User: The target is a CYTH domain-containing protein from Actinomycetes, possibly a single domain of it: MKYAVVESERRFLVGSMPSVVERTTEITDHYVTGTRLRLREVVEPDGTVVRKLGQKVRLGDGPHRIACTSVYLDDDEWAALSVLPATVLRKRRHHAYLAGRHVAVDELPDGTLLAEVDGGDQPAAEVPPGLDVLREVTSDEEWTGRGLSS

The starting design is a 94-residue minibinder: GDDEEKFLAVLVRLAKKIAASQGIEFESDEDAEEFARDIMEEYPDSSYATIISALFSALFEAFEDDDDDDDYYFFFRDDDDGRRRRRYRFRRRR

Folding the sequences together gives this model.
Amino acid sequence: MKYAVVESERRFLVGSMPSVVERTTEITDHYVTGTRLRLREVVEPDGTVVRKLGQKVRLGDGPHRIACTSVYLDDDEWAALSVLPATVLRKRRHHAYLAGRHVAVDELPDGTLLAEVDGGDQPAAEVPPGLDVLREVTSDEEWTGRGLSS
Amino acid sequence: GDDEEKFLAVLVRLAKKIAASQGIEFESDEDAEEFARDIMEEYPDSSYATIISALFSALFEAFEDDDDDDDYYFFFRDDDDGRRRRRYRFRRRR
Repeated sequence: MKYAVVESERRFLVGSMPSVVERTTEITDHYVTGTRLRLREVVEPDGTVVRKLGQKVRLGDGPHRIACTSVYLDDDEWAALSVLPATVLRKRRHHAYLAGRHVAVDELPDGTLLAEVDGGDQPAAEVPPGLDVLREVTSDEEWTGRGLSS
Repeated sequence: GDDEEKFLAVLVRLAKKIAASQGIEFESDEDAEEFARDIMEEYPDSSYATIISALFSALFEAFEDDDDDDDYYFFFRDDDDGRRRRRYRFRRRR
């Protein structure tokens, strides 16, 4: 499948916010019960609201390649879909650039900080300087958005 | 009830958006509606969430590396040979 994307993201529990945060978005995720569907509403600092429906779809060859897609929703679509049974996670996403690399630090409802470091084509070799890493949780299902919404 | 018609309208729009995300569009609104209805009929006692999930899966399977053929086939359950195939026309977006 042409649109299968291998994500090379590392994920960390961190003890403090980076010293410089460029913007913060408010995110509400609905993990639709019994499916791999996710509804996401993002509120930007200027009040702009972006709403999406996404899913990961396993492709039918060998070791599974996963196609990820999302589509933007208008108000009527959001209203119809946001009432589906789901577990809900609300978080604030703080966007920082550390040593030229984008880092998203998600602030969870209980105050826990979870950083995502995008390595592009390959996992990031080094933890960006200025990130107060407590523990790497990249492979821990409990620290995914779906795991946290449970 | 009209709840099913409202959901169908949403499902038709989602089908068109998912296809468009892959650079492909249904040749007509009638084709998109027929596709959405066929998905709903394949899952007659299922929740709307299950139907939407099935919609994504069906479209992604249909859009795997097809040659220059503008026809796409979707596979549904078939009592005779284990799989029913229906053809829906698409065109590539520019």

Where do they meet?

Advisor: The binder's first and third helices rest on target strands carrying L37, L53, Q55, T69 and V71, flanked by E77 on a helix and Y3 near the N-terminus. All structures and outcomes here are computed, so real binding may differ. Each trial is compared with the parent sequence, the best design up to that point.

User: Binder F60, in helix 3, packs against target Y3, V57 and T69. What does F60Y do?

Advisor: Predicted affinity is about the same, so F60 stays. Tyrosine hydrogen-bonds to target T69 and contacts V57, L59 and A67, but leaves Y3, apparently an even trade.

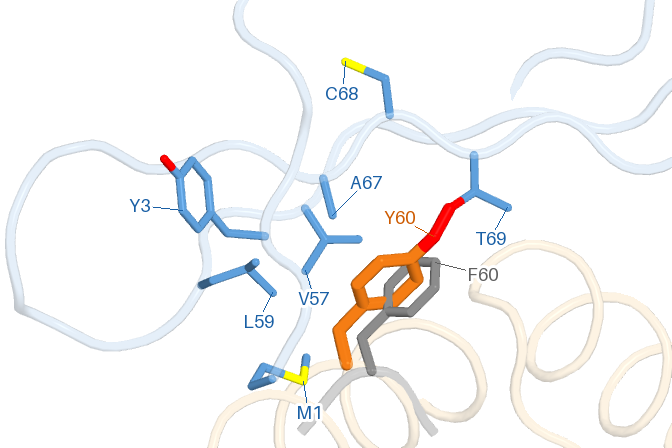
F60Y near target Y3, V57, L59, A67 and T69, with the old side chain gray, the new one orange and target residues blue. Here and below, any dashes link polar atoms that lie close in one sampled model; the discussion ignores those that don't recur across predictions.

User: What about replacing the same ring with arginine, F60R?

Advisor: This is expected to enhance affinity, and R60 enters the parent sequence. It gives up the ring's packing, touches target M1 and hydrogen-bonds to Q55. Binder F63 now meets target Y3, and binder D68 forms a salt bridge with target K2. A long polar side chain may suit this edge of the site, though the neighboring contacts could also contribute.

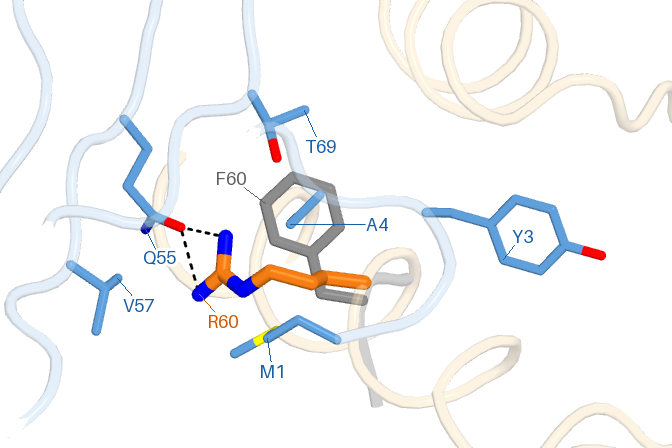
F60R with target M1, Y3, Q55, V57 and T69.

User: Binder K17, in helix 1, packs on target V71, hydrogen-bonds to the Y72 backbone and pairs with E77. Binder A49, in helix 3, grazes target V32, T35, L37 and L84. How do K17R and A49H fare together?

Advisor: Predicted affinity falls sharply, with no reliable bound arrangement, and both are discarded. Arginine keeps the charge but may not fit lysine's place, or histidine may crowd the interface. Either could be responsible.

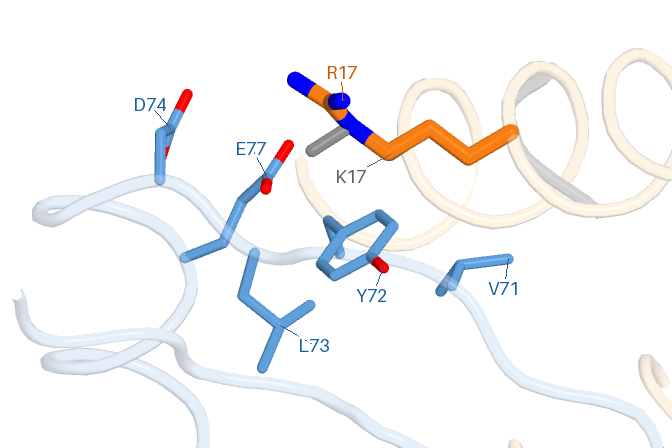
K17R laid onto the earlier design's pose, beside target V71, Y72 and E77.

User: Binder F56, in helix 3, lies against target L37, L53, G54, Q55 and T69, while loop residue D68 pairs with target K2. What happens with F56Q and D68L?

Advisor: The variant is expected to be a far weaker binder, and its placement is uncertain. Removing a ring from a largely nonpolar patch is a plausible cause, but an acidic partner for K2 disappears too. Neither is kept.

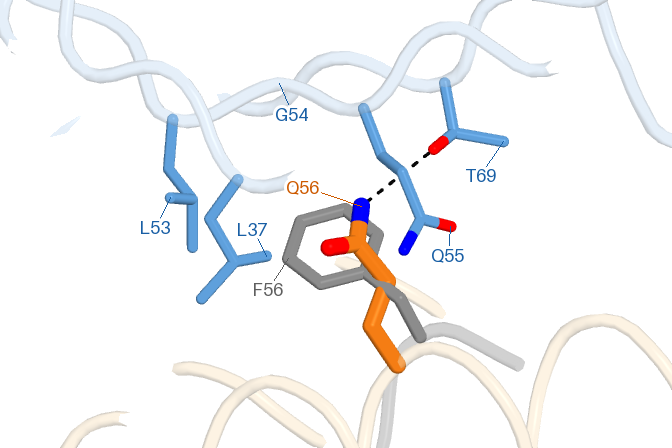
F56Q with target L37, L53, Q55 and T69.

User: And changing that ring alone, with F56S?

Advisor: It is computed to be highly unfavorable, so F56 stays. Serine hydrogen-bonds to target Q55 but loses the packing, probably being too small and polar to cover the leucines.

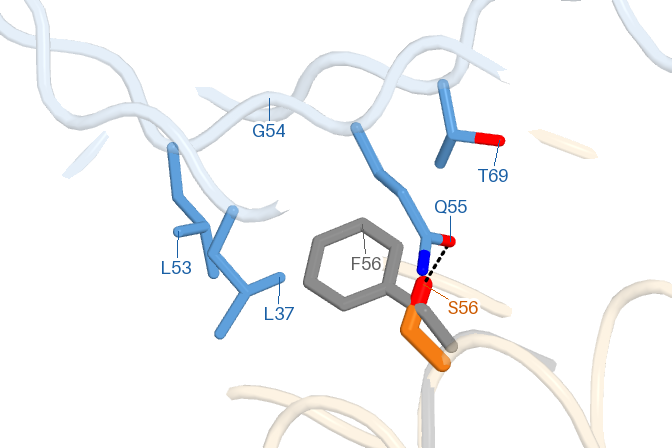
F56S with target L37, L53, Q55 and T69.

User: Binder K17 contacts target V71, Y72 and E77, and F63 rests on target Y3. What comes of K17N with F63Y?

Advisor: The pair is expected to reduce affinity greatly and is dropped. No dependable pose emerges. Asparagine lacks lysine's reach and charge, which may matter, although the tyrosine's part cannot be separated out.

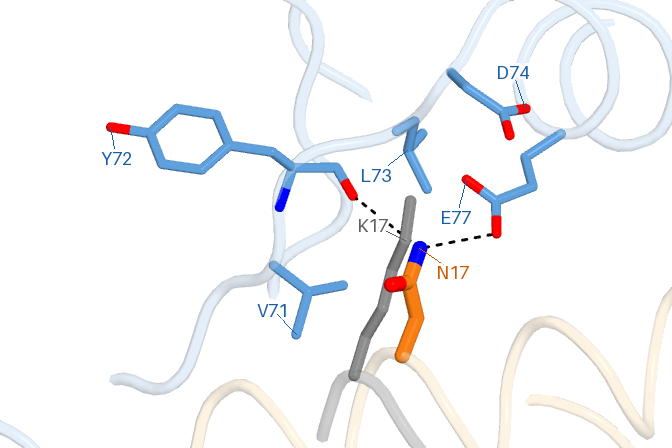
K17N with target V71, Y72 and E77.

User: Binder R92, in strand 3, hydrogen-bonds to target Y3 and sits near the like charge of K2. What if R92E accompanies K17L at the lysine beside target E77?

Advisor: Predicted affinity falls steeply, again without a trustworthy pose, and the parent sequence stands. Leucine can supply neither lysine's salt bridge nor its side-chain hydrogen bond. That is a possible explanation, but R92E may share the blame.

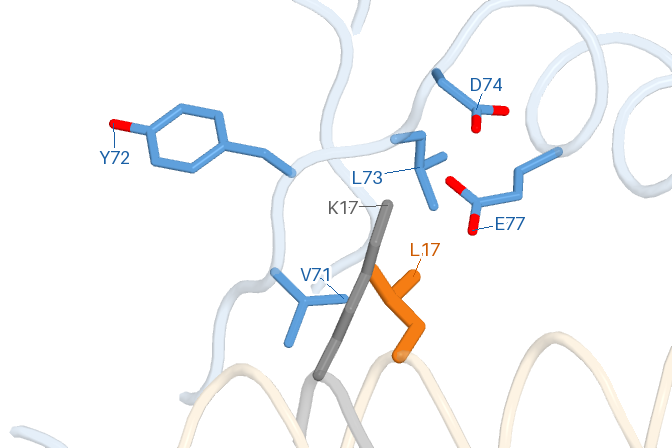
K17L with target V71, Y72 and E77.

User: Back at the binder ring over target L37 and L53, what does F56Y do?

Advisor: It is expected to be a much weaker binder, so phenylalanine remains. Tyrosine retains most of the packing, though not with target G54. Binder Q22 gains a hydrogen bond to target T69, while binder F63 leaves target Y3 and binder D66 and D68 lose target K2. Perhaps the patch cannot accommodate a hydroxyl. Together with serine, this suggests that both size and nonpolar character matter.

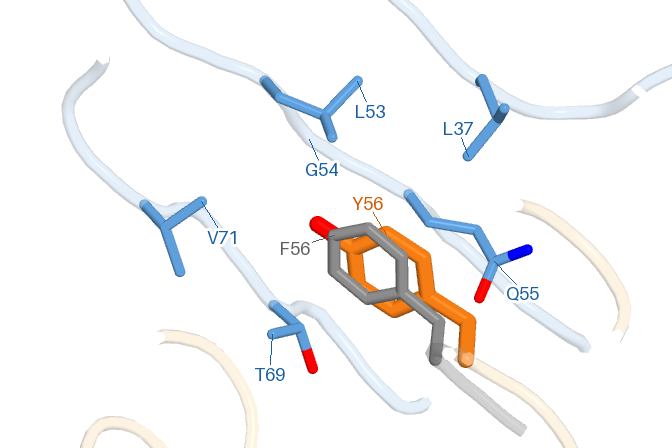
F56Y with target L37, L53, G54, Q55 and T69.

User: Binder S21, in helix 1, skims target T69, S70 and V71, and loop residue E64 packs on target M1. How about S21D with E64R?

Advisor: Predicted affinity falls, and neither is retained. D21 still only skims the same residues, and R64 hardly reaches M1. The looser packing or the altered charges could be involved, but the contacts do not settle it.

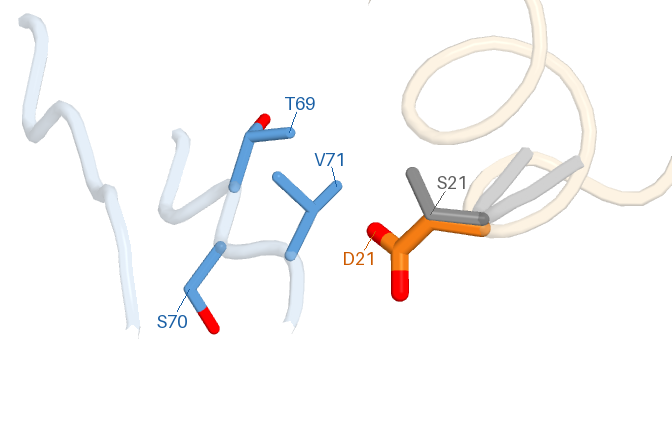
S21D with target T69, S70 and V71.

User: Binder V10, in helix 1, touches target L81. What is the effect of V10M?

Advisor: Expected affinity is essentially unchanged, and V10 stays. Methionine extends to target E77 and A80 as well as L81, while binder D68 and R92 lose their interactions with target K2. Extra contact here brings no evident gain.

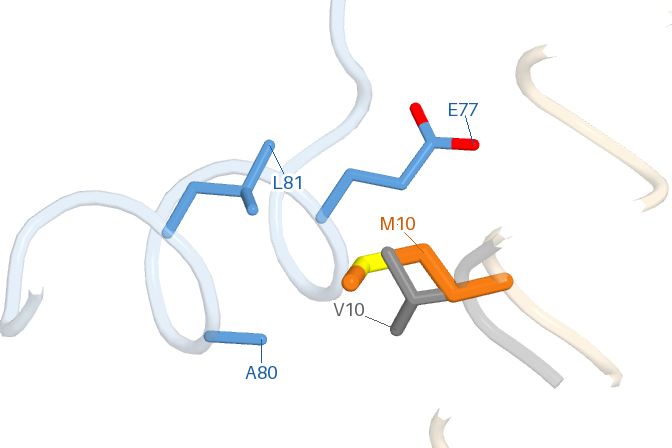
V10M with target E77, A80 and L81.

User: Binder T50, in helix 3, just brushes target T35. What about T50D?

Advisor: It is computed to be neutral and is not adopted. Aspartate only brushes target G34 and T35, probably too lightly to matter, and the binder's D68 salt bridge with target K2 is lost.

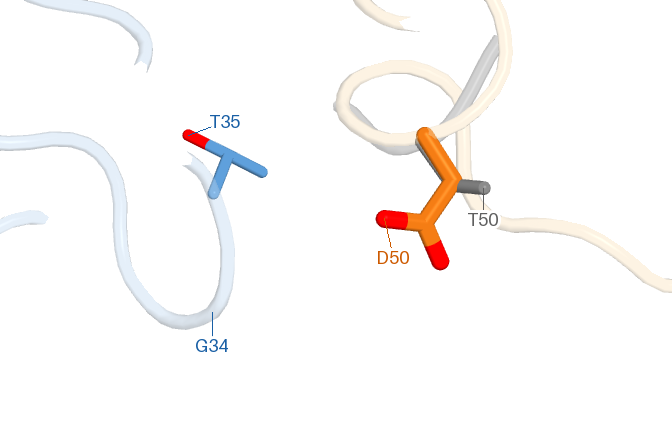
T50D with target G34 and T35.

User: Binder Q22, in helix 1, packs on target Y3, and S53, in helix 3, lightly touches target T35, L37 and Q55. What do Q22N and S53E do?

Advisor: Predicted affinity holds level, leaving the parent sequence as it is. Binder E53 packs on target T35, R36 and L37 and hydrogen-bonds to Q55 and the R36 backbone. However, binder N22 leaves target Y3, and binder D66 loses target K2. Gains and losses may cancel.

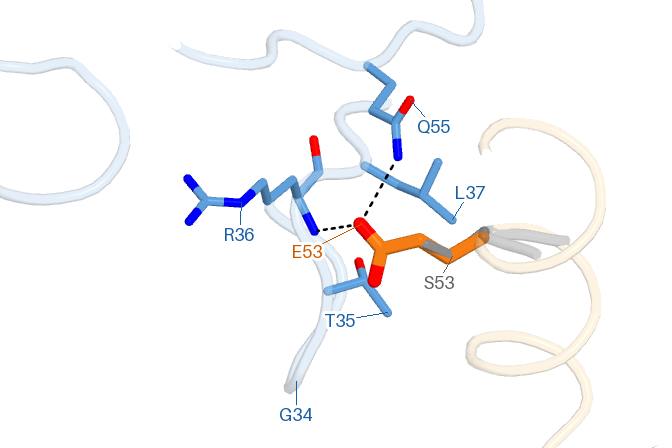
S53E with target T35, R36, L37 and Q55.

User: And Q22H with S53D at those same positions?

Advisor: This is expected to be a stronger binder, and both join the parent sequence. Binder H22 keeps the contact with target Y3. Binder D53 packs on target T35 and L37, forms a salt bridge with R36, and hydrogen-bonds to Q55 and the R36 backbone. Binder S57 now bonds to R36 and Q55 too, and binder A49 meets target L84, although the interactions of binder D66, D68 and R92 with target K2 vanish. The shorter acid may organize this polar network better than glutamate, but neither replacement is tested alone.

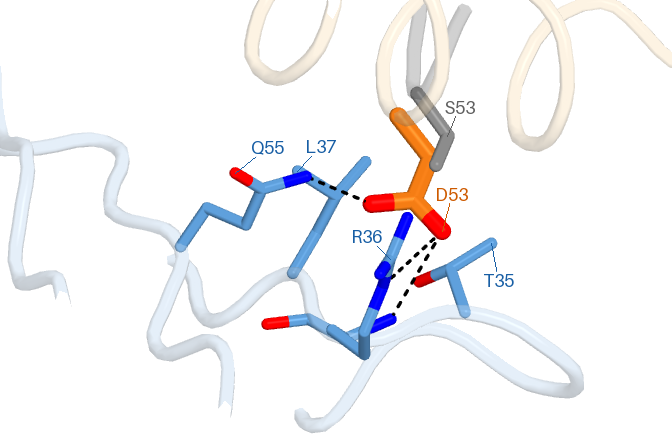
S53D with target T35, R36, L37 and Q55.

User: Binder F74, in strand 2, and loop residue D79 make no lasting target contact. What follows from F74D and D79R?

Advisor: There is no clear change in predicted affinity, and neither is kept. Both remain off the interface, which may explain it. Some contacts shuffle, with binder H22 moving from target Y3 to T69 and binder R60 leaving target V57.

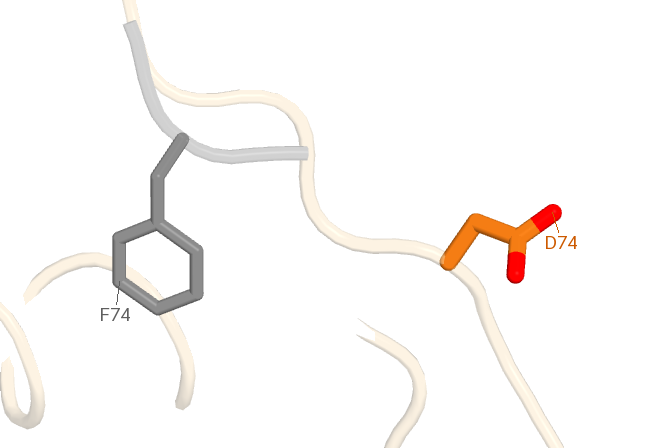
F74D with the old binder laid onto the new pose, and no target residue close enough to draw.

User: Binder T50 still grazes target T35. How does T50E compare?

Advisor: It is expected to leave affinity much as it is, so T50 stays. Glutamate also just grazes T35, suggesting that neither acid finds a partner here.

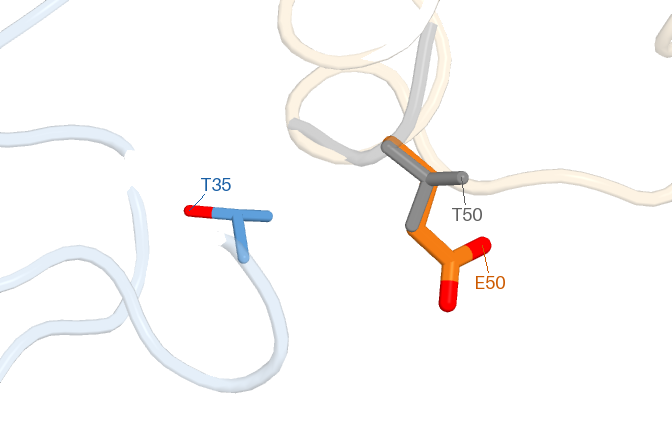
T50E with target T35.

User: Binder A20, in helix 1, has no persistent target contact, and E64 now lightly touches target K2 and Y3. What about A20E with E64N?

Advisor: The pair is computed to be neutral and is set aside. E20 stays out of contact, and N64 hydrogen-bonds to the target's Y3 backbone. A bond at this exposed edge may do little more than replace one to water.

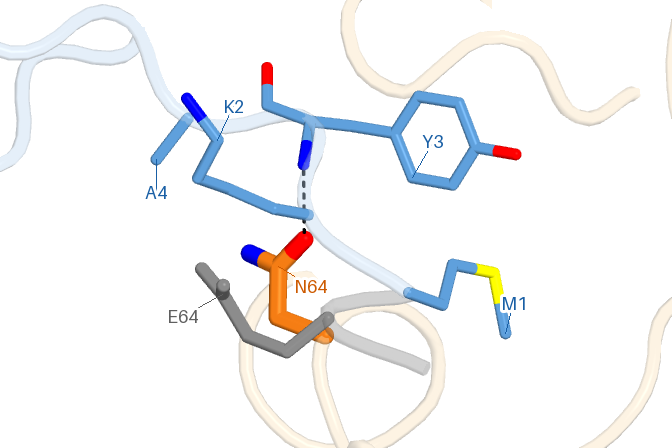
E64N with target M1, K2, Y3 and A4.

User: What does S21I do, where the binder's serine skims target T69, S70 and V71?

Advisor: Predicted affinity is similar, and S21 remains. Isoleucine packs on target T69, apparently too small an addition to count.

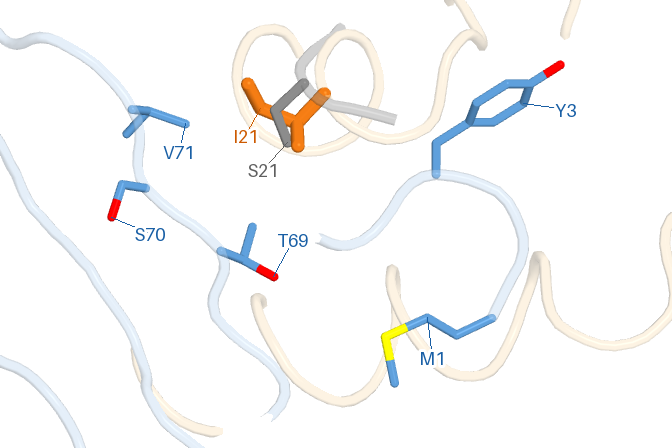
S21I with target T69, S70 and V71.

User: Which design comes out best overall?

Advisor: The one carrying F60R, Q22H and S53D, which has a confidently modelled interface and is expected to bind more strongly than the start: GDDEEKFLAVLVRLAKKIAASHGIEFESDEDAEEFARDIMEEYPDSSYATIIDALFSALREAFEDDDDDDDYYFFFRDDDDGRRRRRYRFRRRR

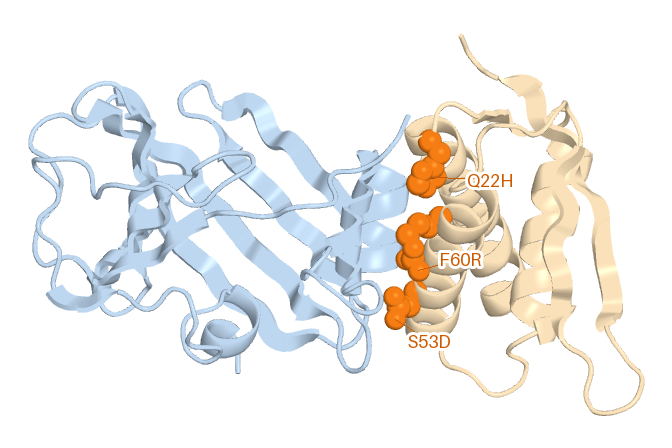
The whole final complex, with the target pale blue, the binder pale orange and side chains that differ from the start as orange spheres.

User: What does this target want from a binder?

Advisor: The predictions favor phenylalanine at binder position 56, covering target L37 and L53, with binder V10, L14 and I52 providing further nonpolar packing. Beside that core they favor polar partners for target R36 and Q55: aspartate at binder position 53, introduced together with H22 against target Y3, supported by S57 and an arginine at 60. Binder R13 and K17 supply positive charge to target E77, and K17 also bonds to the Y72 backbone.

The predictions argue against serine or tyrosine at 56, and against pairing S21D with E64R. Replacing K17 looks risky, though it is only ever changed alongside another residue. Added bulk at binder positions 10 and 21, or an acid at 50, offers no predicted gain.